The target is bacterial cyclic pyranopterin monophosphate synthase.

Target sequence: MGEFTHFNNSGRAKMVDVSEKSMTKREAVAQGRIYMAPETIAKVLEGQMKKGDVLSVAQVGGILGAKKTWDLIPMCHNIMISGLDIEFKVVEDKSYIEATCVAKTSGATGIEMEALTGVSVALLTIYDMCKAVDKKMNIGHISLLSKTGGKTDFFG

Starting minibinder: SEDSAADDENIGGGEAGEDQREFNKTLRALFRAFRLFISERDYKDAETTLNAIRNVIKYMRKKKVPIFKKFLARYERQKATLAERLRQQ

Predicted structure:
């Protein structure tokens, strides 16, 4: 909760209401893609149908990455993440896997960098696990889809 | 230590040996992630990690990749650890 500051007749500040920066429920959703050959997609789907190792491992990798954002991005603060979900969609006809990260916190600071980092590290984990069989993968389209609960909501 | 790859020195060469070494690397990373999440009391993420370990083990069995008995024992120990932490919650 913020404090009010009133200027007296001499123009000196007393207290300022900082309620705009109060503790709120904040959410960010980020998304990105890794493009790969159709035969690489097929191998990932084989694992996915058996709750396979590639996407399951990448989910863990993305969670680790999101939690370490403050260690990786110099201007980010250490934030307590209250909710973190990473999901994948395999888009076979366009030859990519899409990662989506939803990150949540209660605090005065937005959580969009944690969502973006979670997506990025999840996609890098997929890259690392598939690079022996696919030499031409491309990570792209990493973007923020939404953030809510701060001063200004954003929807992409 | 439990994270050491020293036991991989006994794995044979060729494609089958390379596959086993790569799966072992993955399992060791997941075992480490579980320990981190448990130490931070992040039990949802610890459970997600156990599910990933289970999936890797199931896939190794399907592909007939040998699995060190110590990894199976560690998986069972980590399952028990999480179950105990959830009961204390």
């Amino acid at each position: 909760m913020g404090e009010f500051t009133h200027f007296n007749n001499s123009g000196r500040a007393k207290m300022v209401d900082v309620s705009e920066k109060s503790m709120t429920k904040r959410e960010a959703v980020a998304q990105g893609r890794i493009y790969m050959a159709p035969e690489t997609i097929a191998k990932v789907l084989e694992g996915q149908m058996k709750k396979g190792d590639v996407l399951s491992v990448a989910q863990v990798g993305g969670i680790l990455g999101a939690k370490k954002t403050w260690d990786l991005i110099p201007m980010c603060h250490n934030i307590m993440i209250s909710g973190l979900d990473i999901e994948f969609k395999v888009v076979e006809d366009k030859s990519y896997i899409e990662a989506t990260c939803v990150a949540k916190t209660s605090g005065a600071t937005g959580i969009e960098m944690e969502a973006l980092t979670g997506v990025s590290v999840a996609l890098l984990t997929i890259y690392d696990m598939c690079k022996a069989v696919d030499k031409k993968m491309n990570i792209g389209h990493i973007s923020l889809l939404s953030k809510t609960g701060g001063k200004t909501d954003f929807f992409g | 230590s439990e994270d050491s790859a020293a036991d991989d020195e006994n794995i044979g060469g060729g494609e089958a040996g390379e596959d086993q070494r790569e799966f072992n690397k993955t399992l060791r990373a997941l075992f480490r992630a579980f320990r981190l999440f448990i130490s931070e009391r992040d039990y949802k993420d610890a459970e997600t990690t156990l599910n990933a370990i289970r999936n890797v083990i199931k896939y190794m069995r399907k592909k007939k990749v040998p699995i060190f008995k110590k990894f199976l024992a560690r998986y069972e120990r980590q399952k028990a650890t999480l179950a105990e932490r959830l009961r204390q919650q």

All structures and binding changes described here are computational predictions, not laboratory observations.

## Valine at position 37

What does Phe37Val do to the binder's second helix, where the phenylalanine rests against target Ile63, Leu64 and Lys67? It is expected to hurt, so the starting design remains the current lead. Valine reaches only Lys67, and new contacts from nearby binder residues apparently cannot replace the ring's hydrophobic packing.

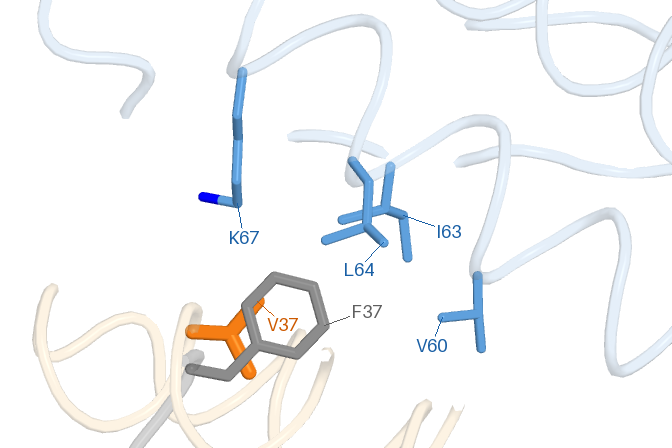
Phe37Val, with the old side chain in gray, the new one in orange, and target Val60, Ile63, Leu64 and Lys67 in blue. These views use one predicted model apiece and draw its polar contacts as dashes; a bond that most other predictions lack is treated as absent in the text.

## Threonine at position 52

Ala52, on the binder's third helix, sits against target Ser56, so how does Ala52Thr fare? This mutation is expected to hurt. Threonine also reaches target Val57, but binder Asp45 loses a salt bridge, Thr48 a packing contact and Asn55 a hydrogen bond. The extra bulk may nudge the helix out of place.

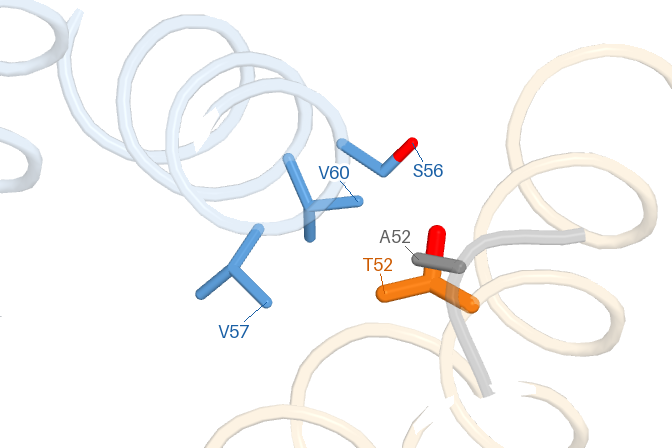
Ala52Thr beside target Ser56, Val57 and Val60.

## Tryptophan at position 49

What happens when Thr49Trp enlarges a third-helix residue that lies against target Val60? The change is expected to hurt badly. The mutant cannot be placed on the target with confidence, plausibly because tryptophan needs much more room than this spot offers.

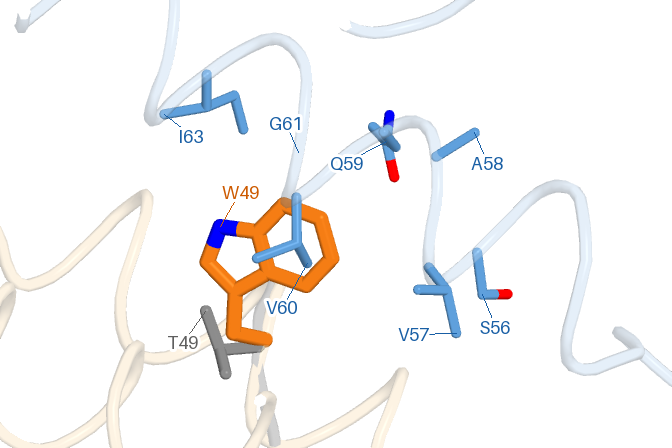
Thr49Trp laid onto the earlier design's pose, near target Ser56, Gln59, Val60 and Ile63.

## Leucine at position 56

Does Val56Leu matter, given that this third-helix valine only grazes target Asp53 and Val57? It is expected to hurt. Leucine brushes Asp53 alone, and binder Asn55 loses its hydrogen bond to target Ser56. A longer hydrophobic side chain seems a poor match for these polar neighbors.

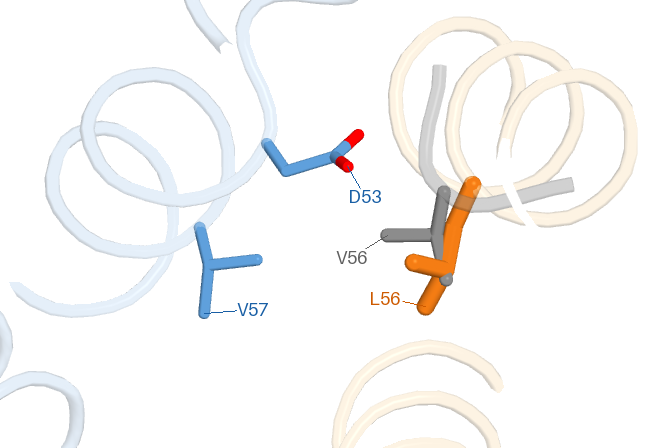
Val56Leu with target Asp53 and Val57.

## Aspartate at position 9

What about Glu9Asp, at a first-helix position with no lasting target contact? It is expected to make little difference and is not kept. Aspartate has the same charge and likewise finds no steady partner on the target, which probably explains the indifference.

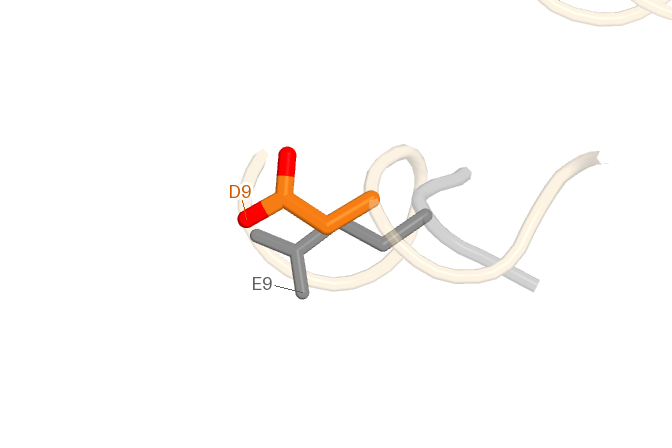
Glu9Asp, with no target residue near enough to draw.

## Aspartate at position 33

Binder Ala33, in the second helix, touches target Leu64, so what follows from Ala33Asp? Aspartate is expected to hurt severely, and no reliable bound arrangement emerges. Pressing a carboxylate against leucine would likely strip away its water without supplying a polar partner.

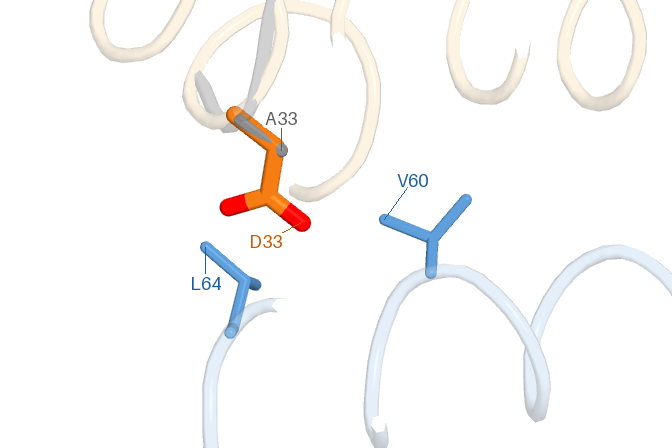
Ala33Asp laid onto the earlier design's pose, beside target Val60 and Leu64.

## Phenylalanine at position 45

How does the binder respond to Asp45Phe, which replaces a third-helix residue that touches target Ile63 and forms a salt bridge with target Lys67? The swap is expected to help, and this mutant becomes the current lead.

The ring nestles against target Ile63, Lys67 and Leu84, while binder Glu40 picks up a salt bridge to that lysine. Lysine has a long hydrocarbon stem beneath its charged tip, so the gain plausibly comes from covering more nonpolar surface while the charge stays paired.

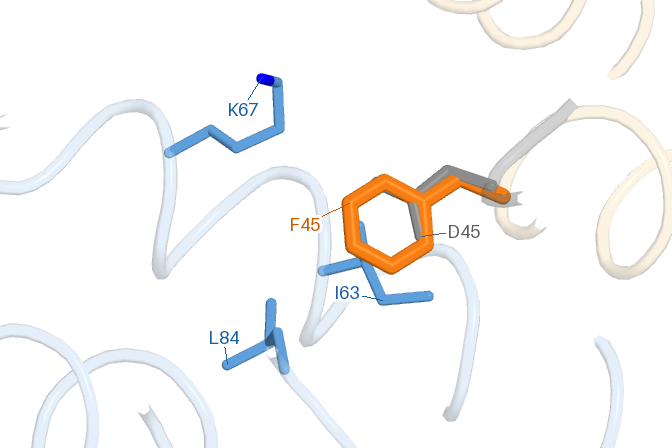
Asp45Phe among target Ile63, Lys67 and Leu84.

## Valine at position 44

Next door, binder Lys44 forms a salt bridge with target Asp85, so what does Lys44Val change? It is expected to be roughly neutral, and the current lead keeps its lysine. Valine makes no persistent target contact, though binder Thr48 now touches target Ile63. The lost bridge may be worth little, as is common when water competes for both charges.

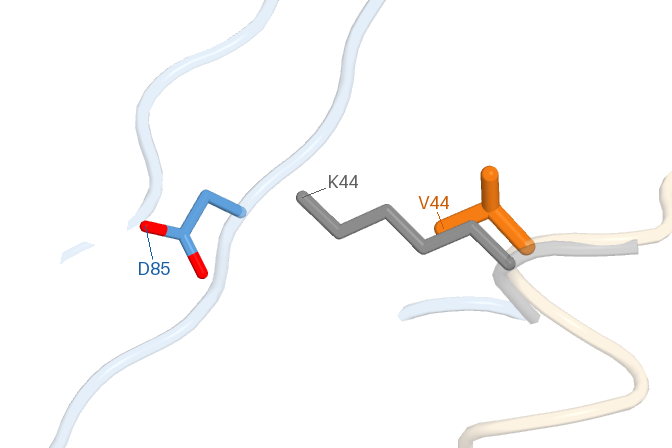
Lys44Val near target Asp85.

## Arginine at position 56

What if Val56Arg puts a positive charge where the binder's valine skims target Asp53 and Val57? Arginine is expected to hurt. It does form a salt bridge with Asp53, but binder Asn55 stops packing against that residue, and binder Lys44 loses its bridge to target Asp85. Accommodating so long a side chain may cost more than the new pairing returns.

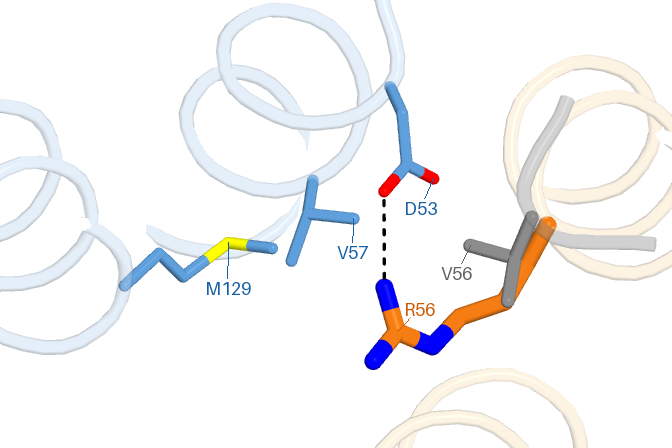
Val56Arg with target Asp53, Val57 and Met129.

## Tyrosine at position 37

How much does one hydroxyl matter when Phe37Tyr adds it to the binder ring lying on target Ile63, Leu64 and Lys67? It is expected to hurt a great deal. The modelled complex becomes uncertain, perhaps because the hydroxyl crowds a snug site or is buried without a hydrogen-bond partner.

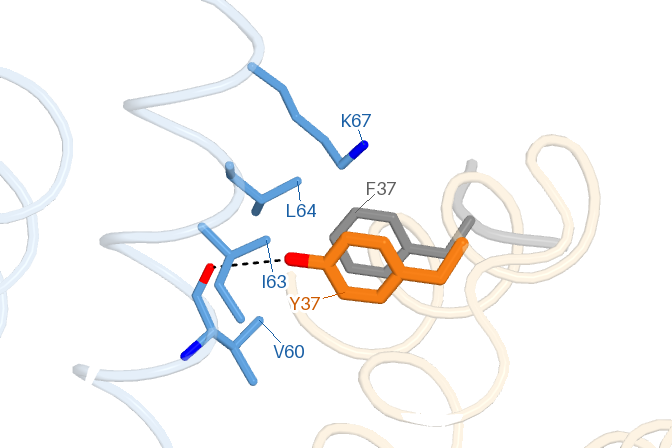
Phe37Tyr beside target Val60, Ile63, Leu64 and Lys67.

## Lysine at position 37

And Phe37Lys, which trades that same ring for a flexible, charged chain? This too is expected to hurt sharply, leaving no dependable placement on the target. The charge would probably face hydrophobic residues and the like-charged target Lys67. Together, the substitutions here suggest a need for both phenylalanine's shape and its nonpolar character.

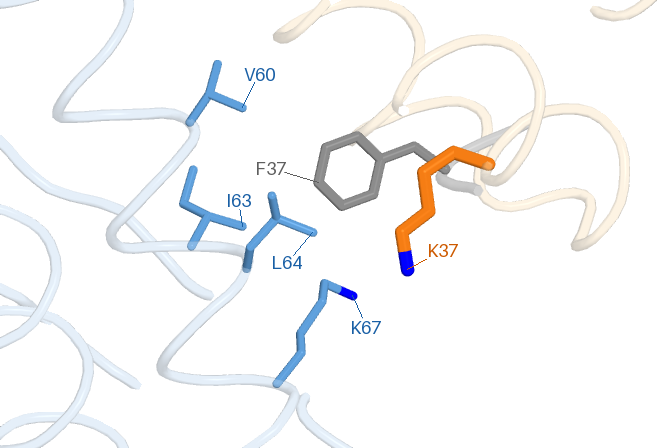
Phe37Lys beside target Val60, Ile63, Leu64 and Lys67.

## Glutamine at position 30

Binder Leu30 leans on target Val60 from the second helix, so where does Leu30Gln leave things? The mutation is expected to hurt greatly, and how the mutant would dock is unclear. Glutamine is similar in size, which points to its polar amide as the likely mismatch with valine.

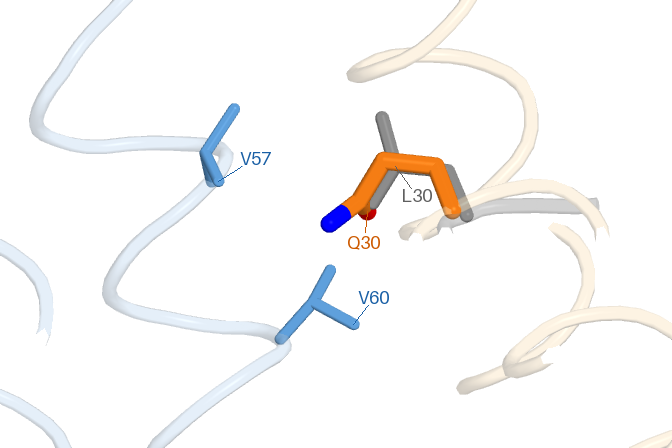
Leu30Gln near target Val57 and Val60.

## Asparagine at position 56

What comes of Val56Asn, which puts a small amide where the binder lightly touches target Asp53 and Val57? Asparagine is expected to help, and it joins Phe45 in the current lead.

It packs against target Asp53 and hydrogen-bonds to that residue's backbone and to target Ser56. Farther away, binder Glu15 and Asp19 gain salt bridges to target Lys50. Unlike leucine or arginine, asparagine appears to offer polar groups at a suitable reach.

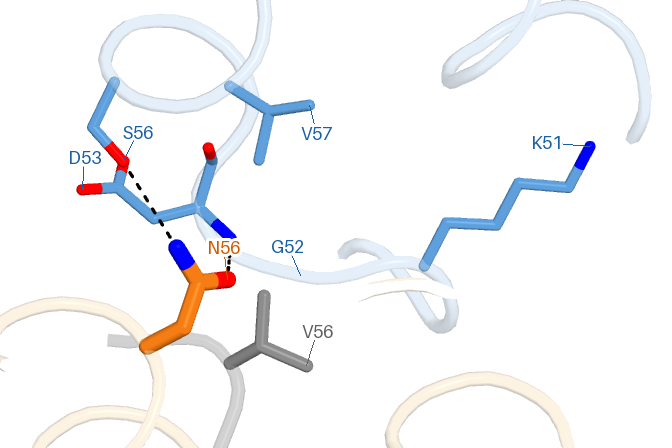
Val56Asn with target Lys51, Gly52, Asp53, Ser56 and Val57.

## Glutamate at position 56

With that asparagine hydrogen-bonded to target Asp53 and Ser56, how does Asn56Glu compare? It is expected to hurt substantially, so asparagine stays. Glutamate keeps the backbone bond but loses the packing on Asp53 and the bond to Ser56. Its extra length and a negative charge beside the aspartate probably outweigh the contacts gained by binder Thr26 and Asn55.

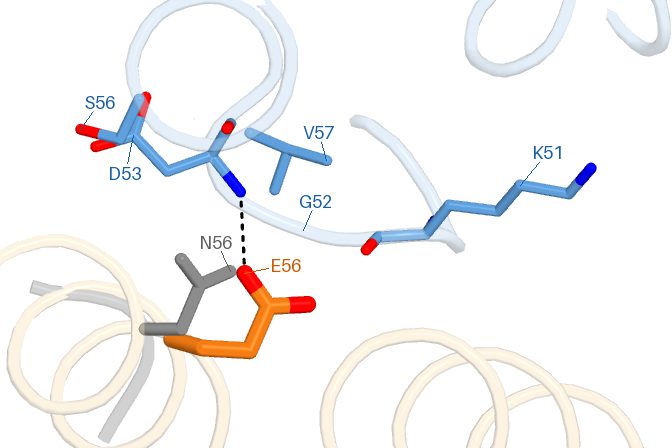
Asn56Glu with target Lys51, Gly52, Asp53, Ser56 and Val57.

## Lysine at position 55

What does Asn55Lys do at a third-helix position in only glancing contact with target Asp53 and Ser56? It is expected to help and is carried into the current lead. Lysine's own contacts are just as faint, although binder Tyr59 gains a hydrogen bond to the backbone of target Gly52. Attraction to the acidic Asp53 may contribute, but the contacts do not clearly explain the gain.

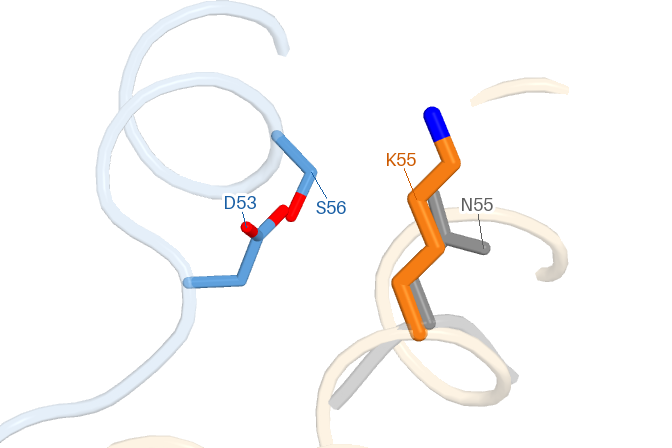
Asn55Lys near target Asp53 and Ser56.

## Tyrosine at position 49

How does Thr49Tyr play out where the binder's threonine meets target Val60? Tyrosine is expected to hurt heavily and is not kept. It touches target Val60 and Ile63 and hydrogen-bonds to the Val60 backbone, but binder Ala33 and Phe37 lose target Leu64, and binder Thr48 loses target Gln59. As with tryptophan, a large ring may wedge the surfaces apart.

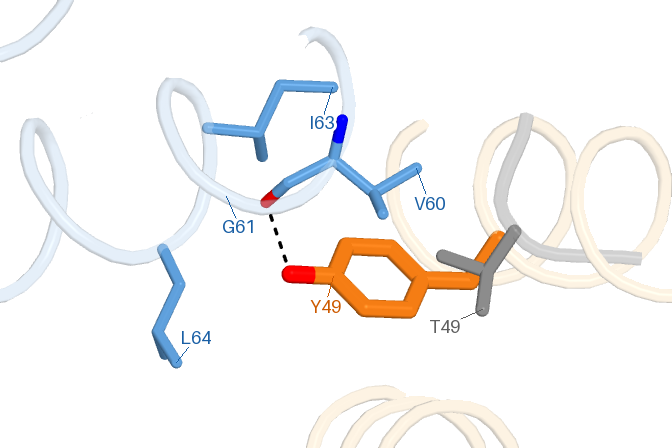
Thr49Tyr among target Val60, Gly61, Ile63 and Leu64.

## What the target wants

The best design combines Asp45Phe/Asn55Lys/Val56Asn and is predicted to bind far better than the start, with a confidently modelled interface.

Its sequence: SEDSAADDENIGGGEAGEDQREFNKTLRALFRAFRLFISERDYKFAETTLNAIRKNIKYMRKKKVPIFKKFLARYERQKATLAERLRQQ

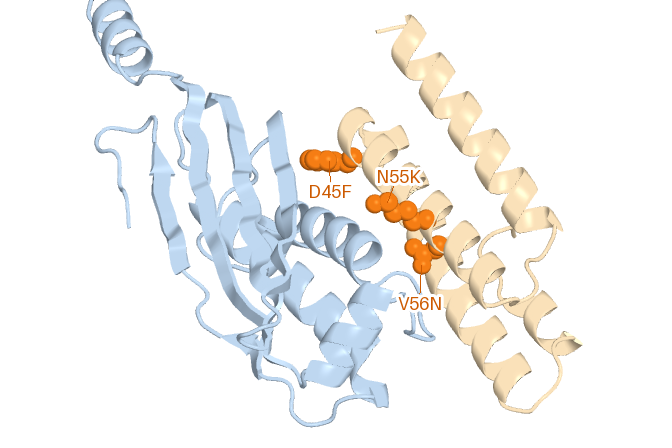
The whole final complex, with the target in pale blue, the binder in pale orange and side chains that differ from the start as orange spheres.

The predictions favor a nonpolar binder face over the target helix bearing Val60, Ile63 and Leu64. On the binder, that means leucine at 30, alanine at 33 and phenylalanines at 37 and 45, with compact Thr49 and Ala52 apparently letting the surfaces sit close.

Around that core, they favor a short, neutral hydrogen-bonding residue, asparagine, at binder position 56 and lysine at 55. In the model, binder Phe23 and Tyr59 also lie against the target loop around Gly52, while acidic binder residues pair with target Lys50 and Lys67. Binder positions 9 and 44 tolerate the mutations tried.

The predictions argue against added charge or polarity at binder positions 30, 33 and 37, a smaller side chain at 37, extra bulk at 49 or 52, and longer side chains at 56, even when these bring a new contact of their own.